Target, a YceI-like lipid/polyisoprenoid-binding domain protein from Actinomycetota: MTEQTTTTKQALPTGTWNADTVHSTVGFAVPYLTGNFQGTFSDFDARLSDGVLVGTAEVASVQVKDPNLEAHLQSPDFFDAERFPQLSFEARDISRSGDDLSIAGMLTLKGHTEAVEIEGHINDPASDPYGGERFGLQLETTVDRTKFGLNWNNPLPSGDPALANDVTIIVDLQLVKES

Starting binder, a 70-residue minibinder: SRKEKILKEYEIVVEFFDFVIKQLIEAIEEFKNSSDEERRKELKSRIFMLIFFLYLAKDRMEELEELLAE

Here is the predicted structure of the unmutated complex.
């Protein structure tokens, strides 16, 4: 009787929690040929308070394996970081079944706001070595990047696009209790 | 086999790289021969985009070459 949806709509731990950005990551992957084109954002924040999860990332902090590509990604045809310096996320609809989360929220990127559905996994709160309390939160979602005006591509000789439209966003947070 | 899969991917990436090179050459030639300001702006954007994919393909080729050497 531990997985009954009729018992409770369990949300994230109560209180106010802030991301430990040293031990957290925000990344993405886009299918490219038979592999993936992957990146991370090194400057981000996340906060859980009163059942609301919010996050931001600085677009100019994008990192990929080849730094020559980072300038392209920030340019107007790509993220257009000068005009749209941040991506942001907000969710109030969080349901929990065991350690699994189902999250509905809104993602804003390059001036476009779209509804997203996120699958999550939570590790229960525990004491940390600094005298505080923290928990782990792993989030994954797939979004159609073209809904955000991220249309850059090139055809293969076959005519098929070299990059997929579906982007997997992978977020691994350690959230530290504020008080 | 693992090596056969890597070789197949390598051939695909090389074909794509060569295709991007051809597109880039054509875009540069058109740019050199165009006096229309709007078309020149479009070609600059296209050339910039093609250079992105050229790096992407080149990086993947190098990665696969390292895997094949092991």
């Amino acid at each position: 009787m531990t997985e009954q949806t009729t018992t409770t709509k369990q949300a994230l731990p109560t209180g106010t929690w802030n991301a430990d950005t040293v031990h957290s990551t925000v990344g993405f992957a886009v299918p490219y040929l038979t592999g993936n084109f992957q990146g991370t954002f090194s400057d981000f924040d996340a906060r859980l308070s009163d059942g609301v999860l919010v996050g931001t990332a600085e677009v100019a902090s994008v990192q990929v394996k080849d730094p020559n590509l980072e300038a392209h990604l920030q340019s107007p045809d790509f993220f257009d970081a000068e005009r749209f310096p941040q991506l942001s996320f907000e969710a109030r609809d969080i349901s929990r079944s065991g350690d699994d989360l189902s999250i509905a929220g809104m993602l804003t990127l390059k001036g476009h706001t779209e509804a997203v559905e996120i699958e999550g996994h939570i590790n229960d709160p525990a004491s940390d070595p600094y005298g505080g309390e923290r928990f782990g939160l792993q989030l994954e979602t797939t979004v159609d990047r073209t809904k955000f005006g991220l249309n850059w591509n090139n055809p293969l000789p076959s005519g098929d696009p070299a990059l997929a439209n579906d982007v997997t966003i992978i977020v691994d947070l350690q959230l530290v209790k504020e008080s | 086999s693992r090596k056969e899969k890597i070789l197949k991917e390598y051939e695909i990436v090389v074909e794509f790289f060569d295709f991007v090179i051809k597109q880039l050459i054509e875009a540069i030639e058109e740019f050199k021969n165009s006096s229309d300001e709007e078309r020149r702006k479009e070609l600059k954007s296209r050339i910039f985009m093609l250079i992105f994919f050229l790096y992407l393909a080149k990086d993947r080729m190098e990665e696969l070459e390292e895997l094949l050497a092991e």

The site was largely made of target loops. Binder helix 1 lay against the target's Tyr32–Thr34 and Asn154–Pro157 stretches. Helix 2 ran from target Trp152 and Phe78, past a short helix bearing Leu69 and His72, to Lys65 and Asp66. All structures here were modeled, so every effect on binding is a prediction, not a measurement.

In trial 1, Leu50→Ile was predicted to be neutral, and the starting design remained the baseline. Both side chains only grazed target Asn154 from helix 2, so moving the branch point probably had little to disturb.

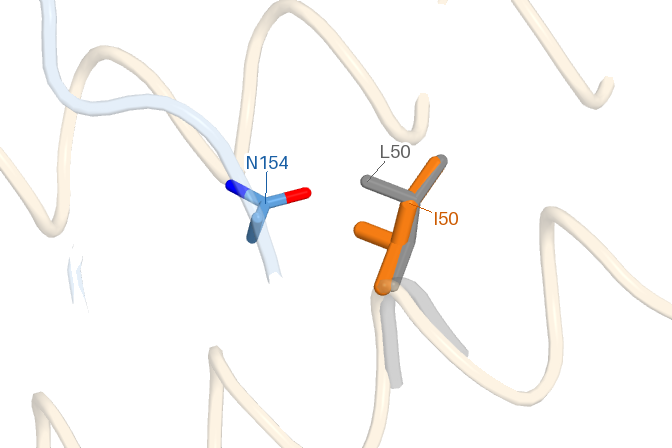
Leu50→Ile beside target Asn154, with the old side chain in gray, the new one in orange and target residues in blue. Dashes in these pictures mark polar contacts in a single prediction; the description keeps to bonds found in a majority of the models.

Trial 2, Asp59→Asn, was also computed to be neutral and was not kept. The helix 2 aspartate had packed against target Asp66, putting like charges together. The amide kept the packing and replaced the repulsion with a hydrogen bond, but this apparently was not enough to matter.

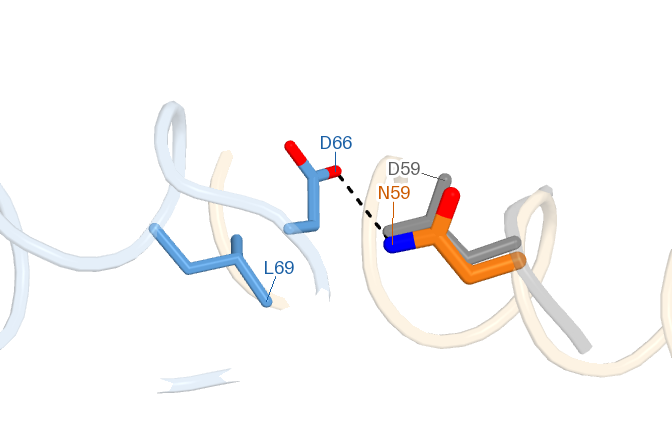
Asp59→Asn with target Asp66 and Leu69.

Met49→Leu, in trial 3, made no appreciable predicted difference and was set aside. Methionine had reached from helix 2 to target Phe78 and Trp152. The shorter leucine met only Phe78, suggesting that the Trp152 contact was dispensable at this position.

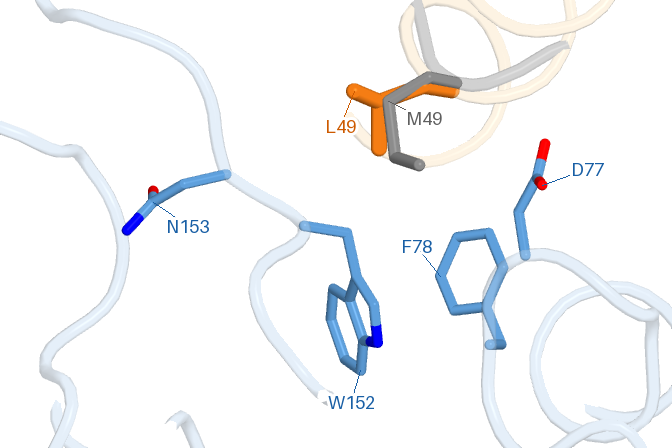
Met49→Leu near target Phe78 and Trp152.

Trial 4 tested Phe16→Arg in helix 1, which was predicted to be neutral and left the baseline unchanged. Phenylalanine had packed against target Tyr32, Leu156 and Ala162. Arginine lay against Leu33 and Leu156 and hydrogen-bonded to Asn154 and the Pro155 backbone, while binder Glu15 and Phe19 lost their packing on that loop. The polar gains may have offset the lost nonpolar contact.

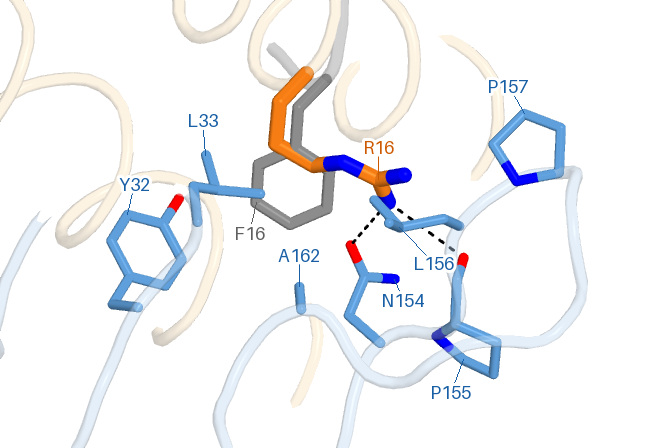
Phe16→Arg among target Tyr32, Leu33, Asn154, Pro155 and Leu156.

In trial 5, Phe53→Leu was predicted to be strongly deleterious and was dropped. The helix 2 ring had contacted target Asn153, Asn154 and Leu163, whereas leucine retained only Asn154. Binder Glu15 also left target Pro157. Hydrophobicity alone seemed insufficient here, and the reach and flat face of the ring were probably needed to fill the space.

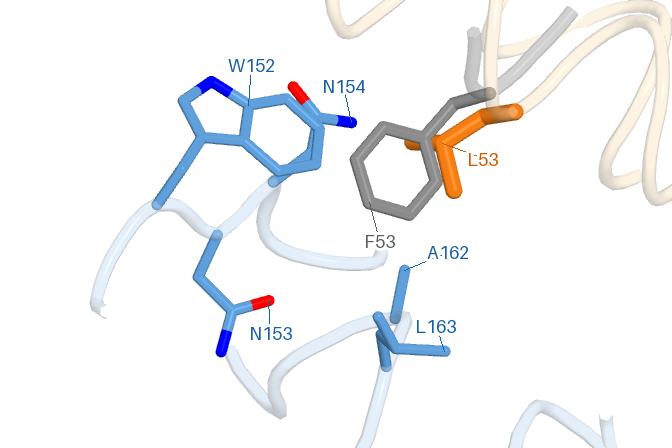
Phe53→Leu with target Asn153, Asn154 and Leu163.

Trial 6 combined Phe16→Trp with Leu56→Gln and gave a much poorer predicted binder, so neither was kept. Tryptophan retained the old contacts, added target Leu33, Asn154 and Pro155, and hydrogen-bonded to Tyr32. Glutamine, in helix 2, still met target Tyr32 and Phe37 but lacked leucine's backbone hydrogen bond to Tyr32. Binder Phe48, Phe52 and Asp59 lost packing on target Phe78, His72 and Asp66, respectively. A polar amide between aromatic rings may have been costly, or the bulky indole may have shifted the binder; the trial could not separate the two.

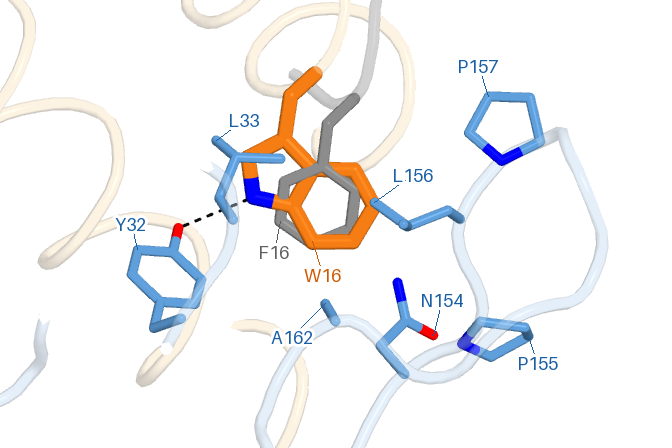
Phe16→Trp between target Tyr32 and the Asn154–Pro157 loop.

Ile51→Gln was computed to be neutral in trial 7 and was not adopted. Isoleucine had packed against target His72 from helix 2, and glutamine only brushed it. The backbone hydrogen bond from binder Leu56 to target Tyr32 also disappeared, so neither interaction appeared essential.

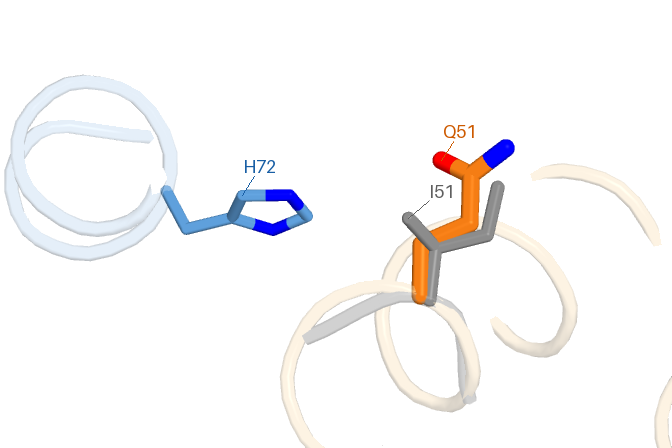
Ile51→Gln beside target His72.

Trial 8, Leu56→Pro, was computed to be highly unfavorable and was discarded. Proline stayed against target Tyr32 but traded Phe37 for Leu69. The backbone hydrogen bond to Tyr32 passed from binder position 56 to Phe53, and binder Tyr55 replaced Asp59 against target Asp66. Proline lacks the amide hydrogen that a helix uses, so distortion of helix 2 may have compounded the loss of leucine's packing.

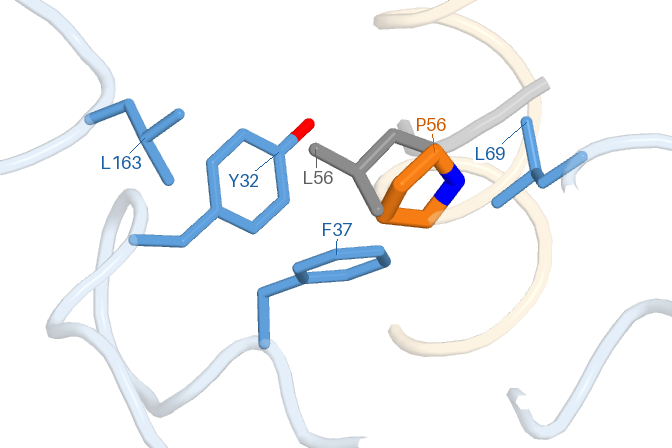
Leu56→Pro with target Tyr32, Phe37 and Leu69.

Trial 9 paired Leu50→His with Phe53→Ile, a combination predicted to be strongly deleterious and not retained. Histidine, like leucine, scarcely reached target Asn154. Isoleucine met target Trp152 and Asn154 but gave up Asn153 and Leu163, and binder Gln23 lost its hydrogen bond to Asn154. A new salt bridge from binder Lys58 to target Asp66 did not compensate. The resemblance to trial 5 pointed to the missing ring, although a cost from His50 could not be excluded.

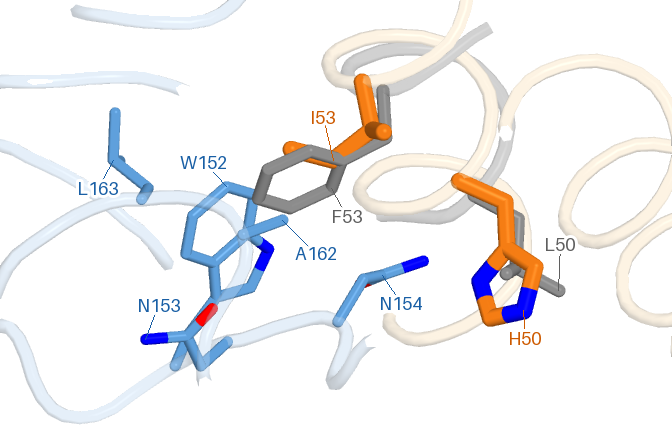
Phe53→Ile and Leu50→His near target Trp152, Asn153, Asn154 and Leu163.

In trial 10, Ile51→Val with Asp59→Pro produced a poorer predicted binder, and the baseline stood. Valine preserved the packing on target His72, while proline touched Lys65 in place of Asp66. Since position 51 had tolerated glutamine, proline within the helix was the likelier cause, though it was not tested alone.

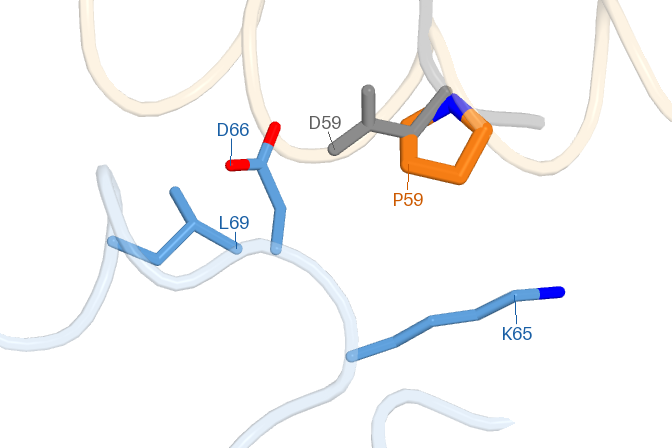
Asp59→Pro with target Lys65, Asp66 and Leu69.

Glu9→His, in trial 11, was predicted to be neutral and was not carried forward. Either residue packed against target Thr34 from helix 1. Binder Arg60 gained a hydrogen bond to the Thr34 backbone, with no evident benefit.

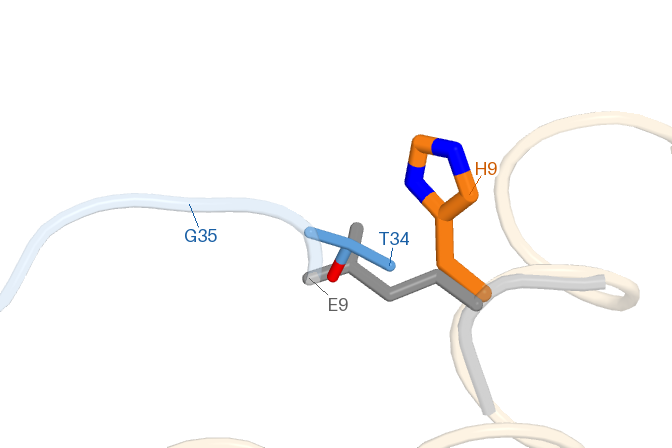
Glu9→His beside target Thr34 and Gly35.

Trial 12, Val13→Glu in helix 1, was computed to have little effect and was left out. Glutamate kept valine's packing on target Leu33 and hydrogen-bonded to Tyr32 and Thr34, and binder Arg60 also bonded to Thr34. The cost of stripping water from a carboxylate may have canceled these gains.

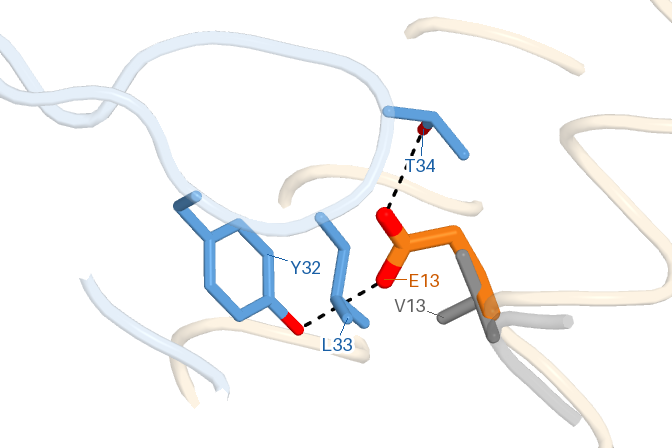
Val13→Glu with target Tyr32, Leu33 and Thr34.

In trial 13, Phe16→His was predicted to be beneficial and became the baseline. Histidine preserved the packing on target Tyr32, Leu156 and Ala162, added Leu33, and hydrogen-bonded to both Tyr32 and Asn154. Arginine and tryptophan had each bonded to only one of that pair, so a compact polar ring bridging them plausibly suited the site best. Elsewhere, binder Ile12 met target Leu33 and Lys58 formed a salt bridge with target Asp66, while Glu9 and Glu15 lost their packing and Leu56 its backbone hydrogen bond.

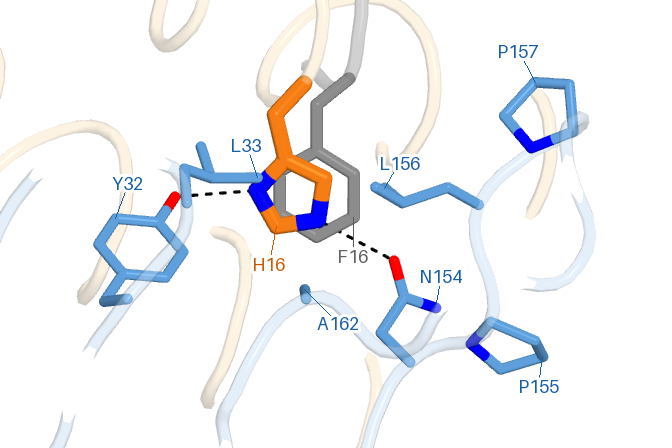
Phe16→His among target Tyr32, Leu33, Asn154, Leu156 and Ala162.

Trial 14 added Asp59→His to the His16 baseline; it was computed to be favorable and was kept. Histidine removed the like-charge pairing with target Asp66, packed against Lys65, Asp66 and Leu69, and hydrogen-bonded to the Val64 backbone, although the binder's Lys58 salt bridge was lost. Asparagine had removed the charge without benefit on the earlier baseline, so the ring's broader packing and backbone bond were the likelier sources of the gain.

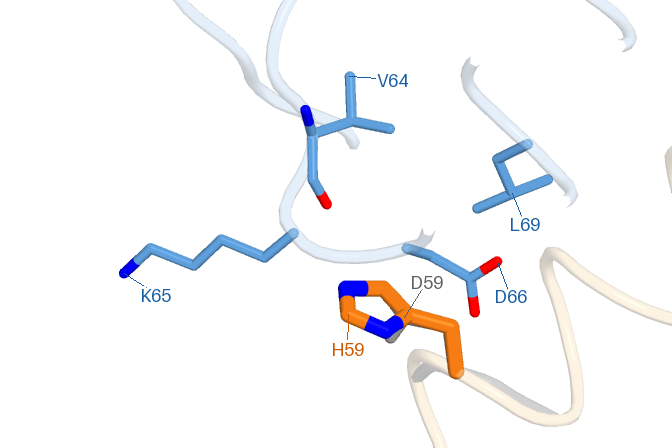
Asp59→His with target Val64, Lys65, Asp66 and Leu69.

Trial 15 introduced Phe19→Trp and Met49→Ile together, yielding a better predicted binder that replaced the baseline. In helix 1, tryptophan kept the packing on target Leu156 and Pro157 and added a hydrogen bond to the Pro155 backbone, which phenylalanine's ring could not donate. Isoleucine maintained methionine's contacts with target Phe78 and Trp152, and binder Phe48 gained a backbone hydrogen bond to target His72. Either mutation, or both, could have been responsible.

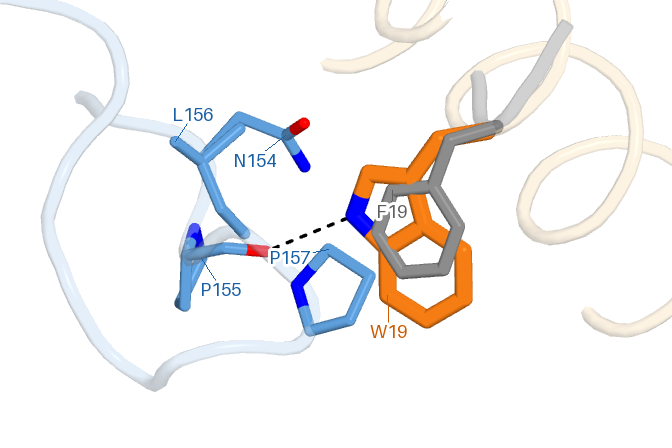
Phe19→Trp against target Pro155, Leu156 and Pro157.

The best design carried Phe16→His, Phe19→Trp, Met49→Ile and Asp59→His. It was a far better predicted binder than the start, with a confidently modeled interface.

Final binder: SRKEKILKEYEIVVEHFDWVIKQLIEAIEEFKNSSDEERRKELKSRIFILIFFLYLAKHRMEELEELLAE

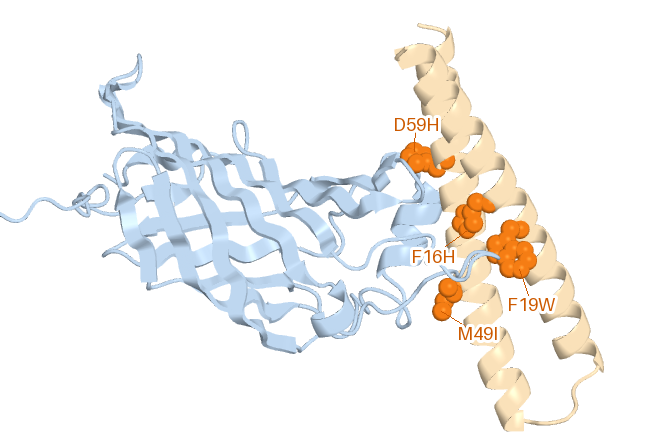
The final complex, with the target in pale blue, the binder in pale orange and the mutated side chains as orange spheres.

For this target, the predictions favored a hydrophobic face on binder helix 2: Phe53 reaching target Asn153 and Leu163, Leu56 against Tyr32 and Phe37, and a nonpolar residue at position 49 against Phe78. Binder Phe48 and Phe52 also packed extensively but were never varied. Around this core, the predictions favored rings that both packed and hydrogen-bonded: His16 between target Tyr32 and Asn154, His59 at the Val64–Asp66 loop and, with less certainty, Trp19 at the Pro155 backbone. Binder positions 9, 13, 50 and 51 tolerated their single mutations, and extra hydrogen bonds alone brought no computed gain. The changes to avoid were a smaller aliphatic residue at position 53, proline within helix 2 and, tentatively, a polar side chain at position 56.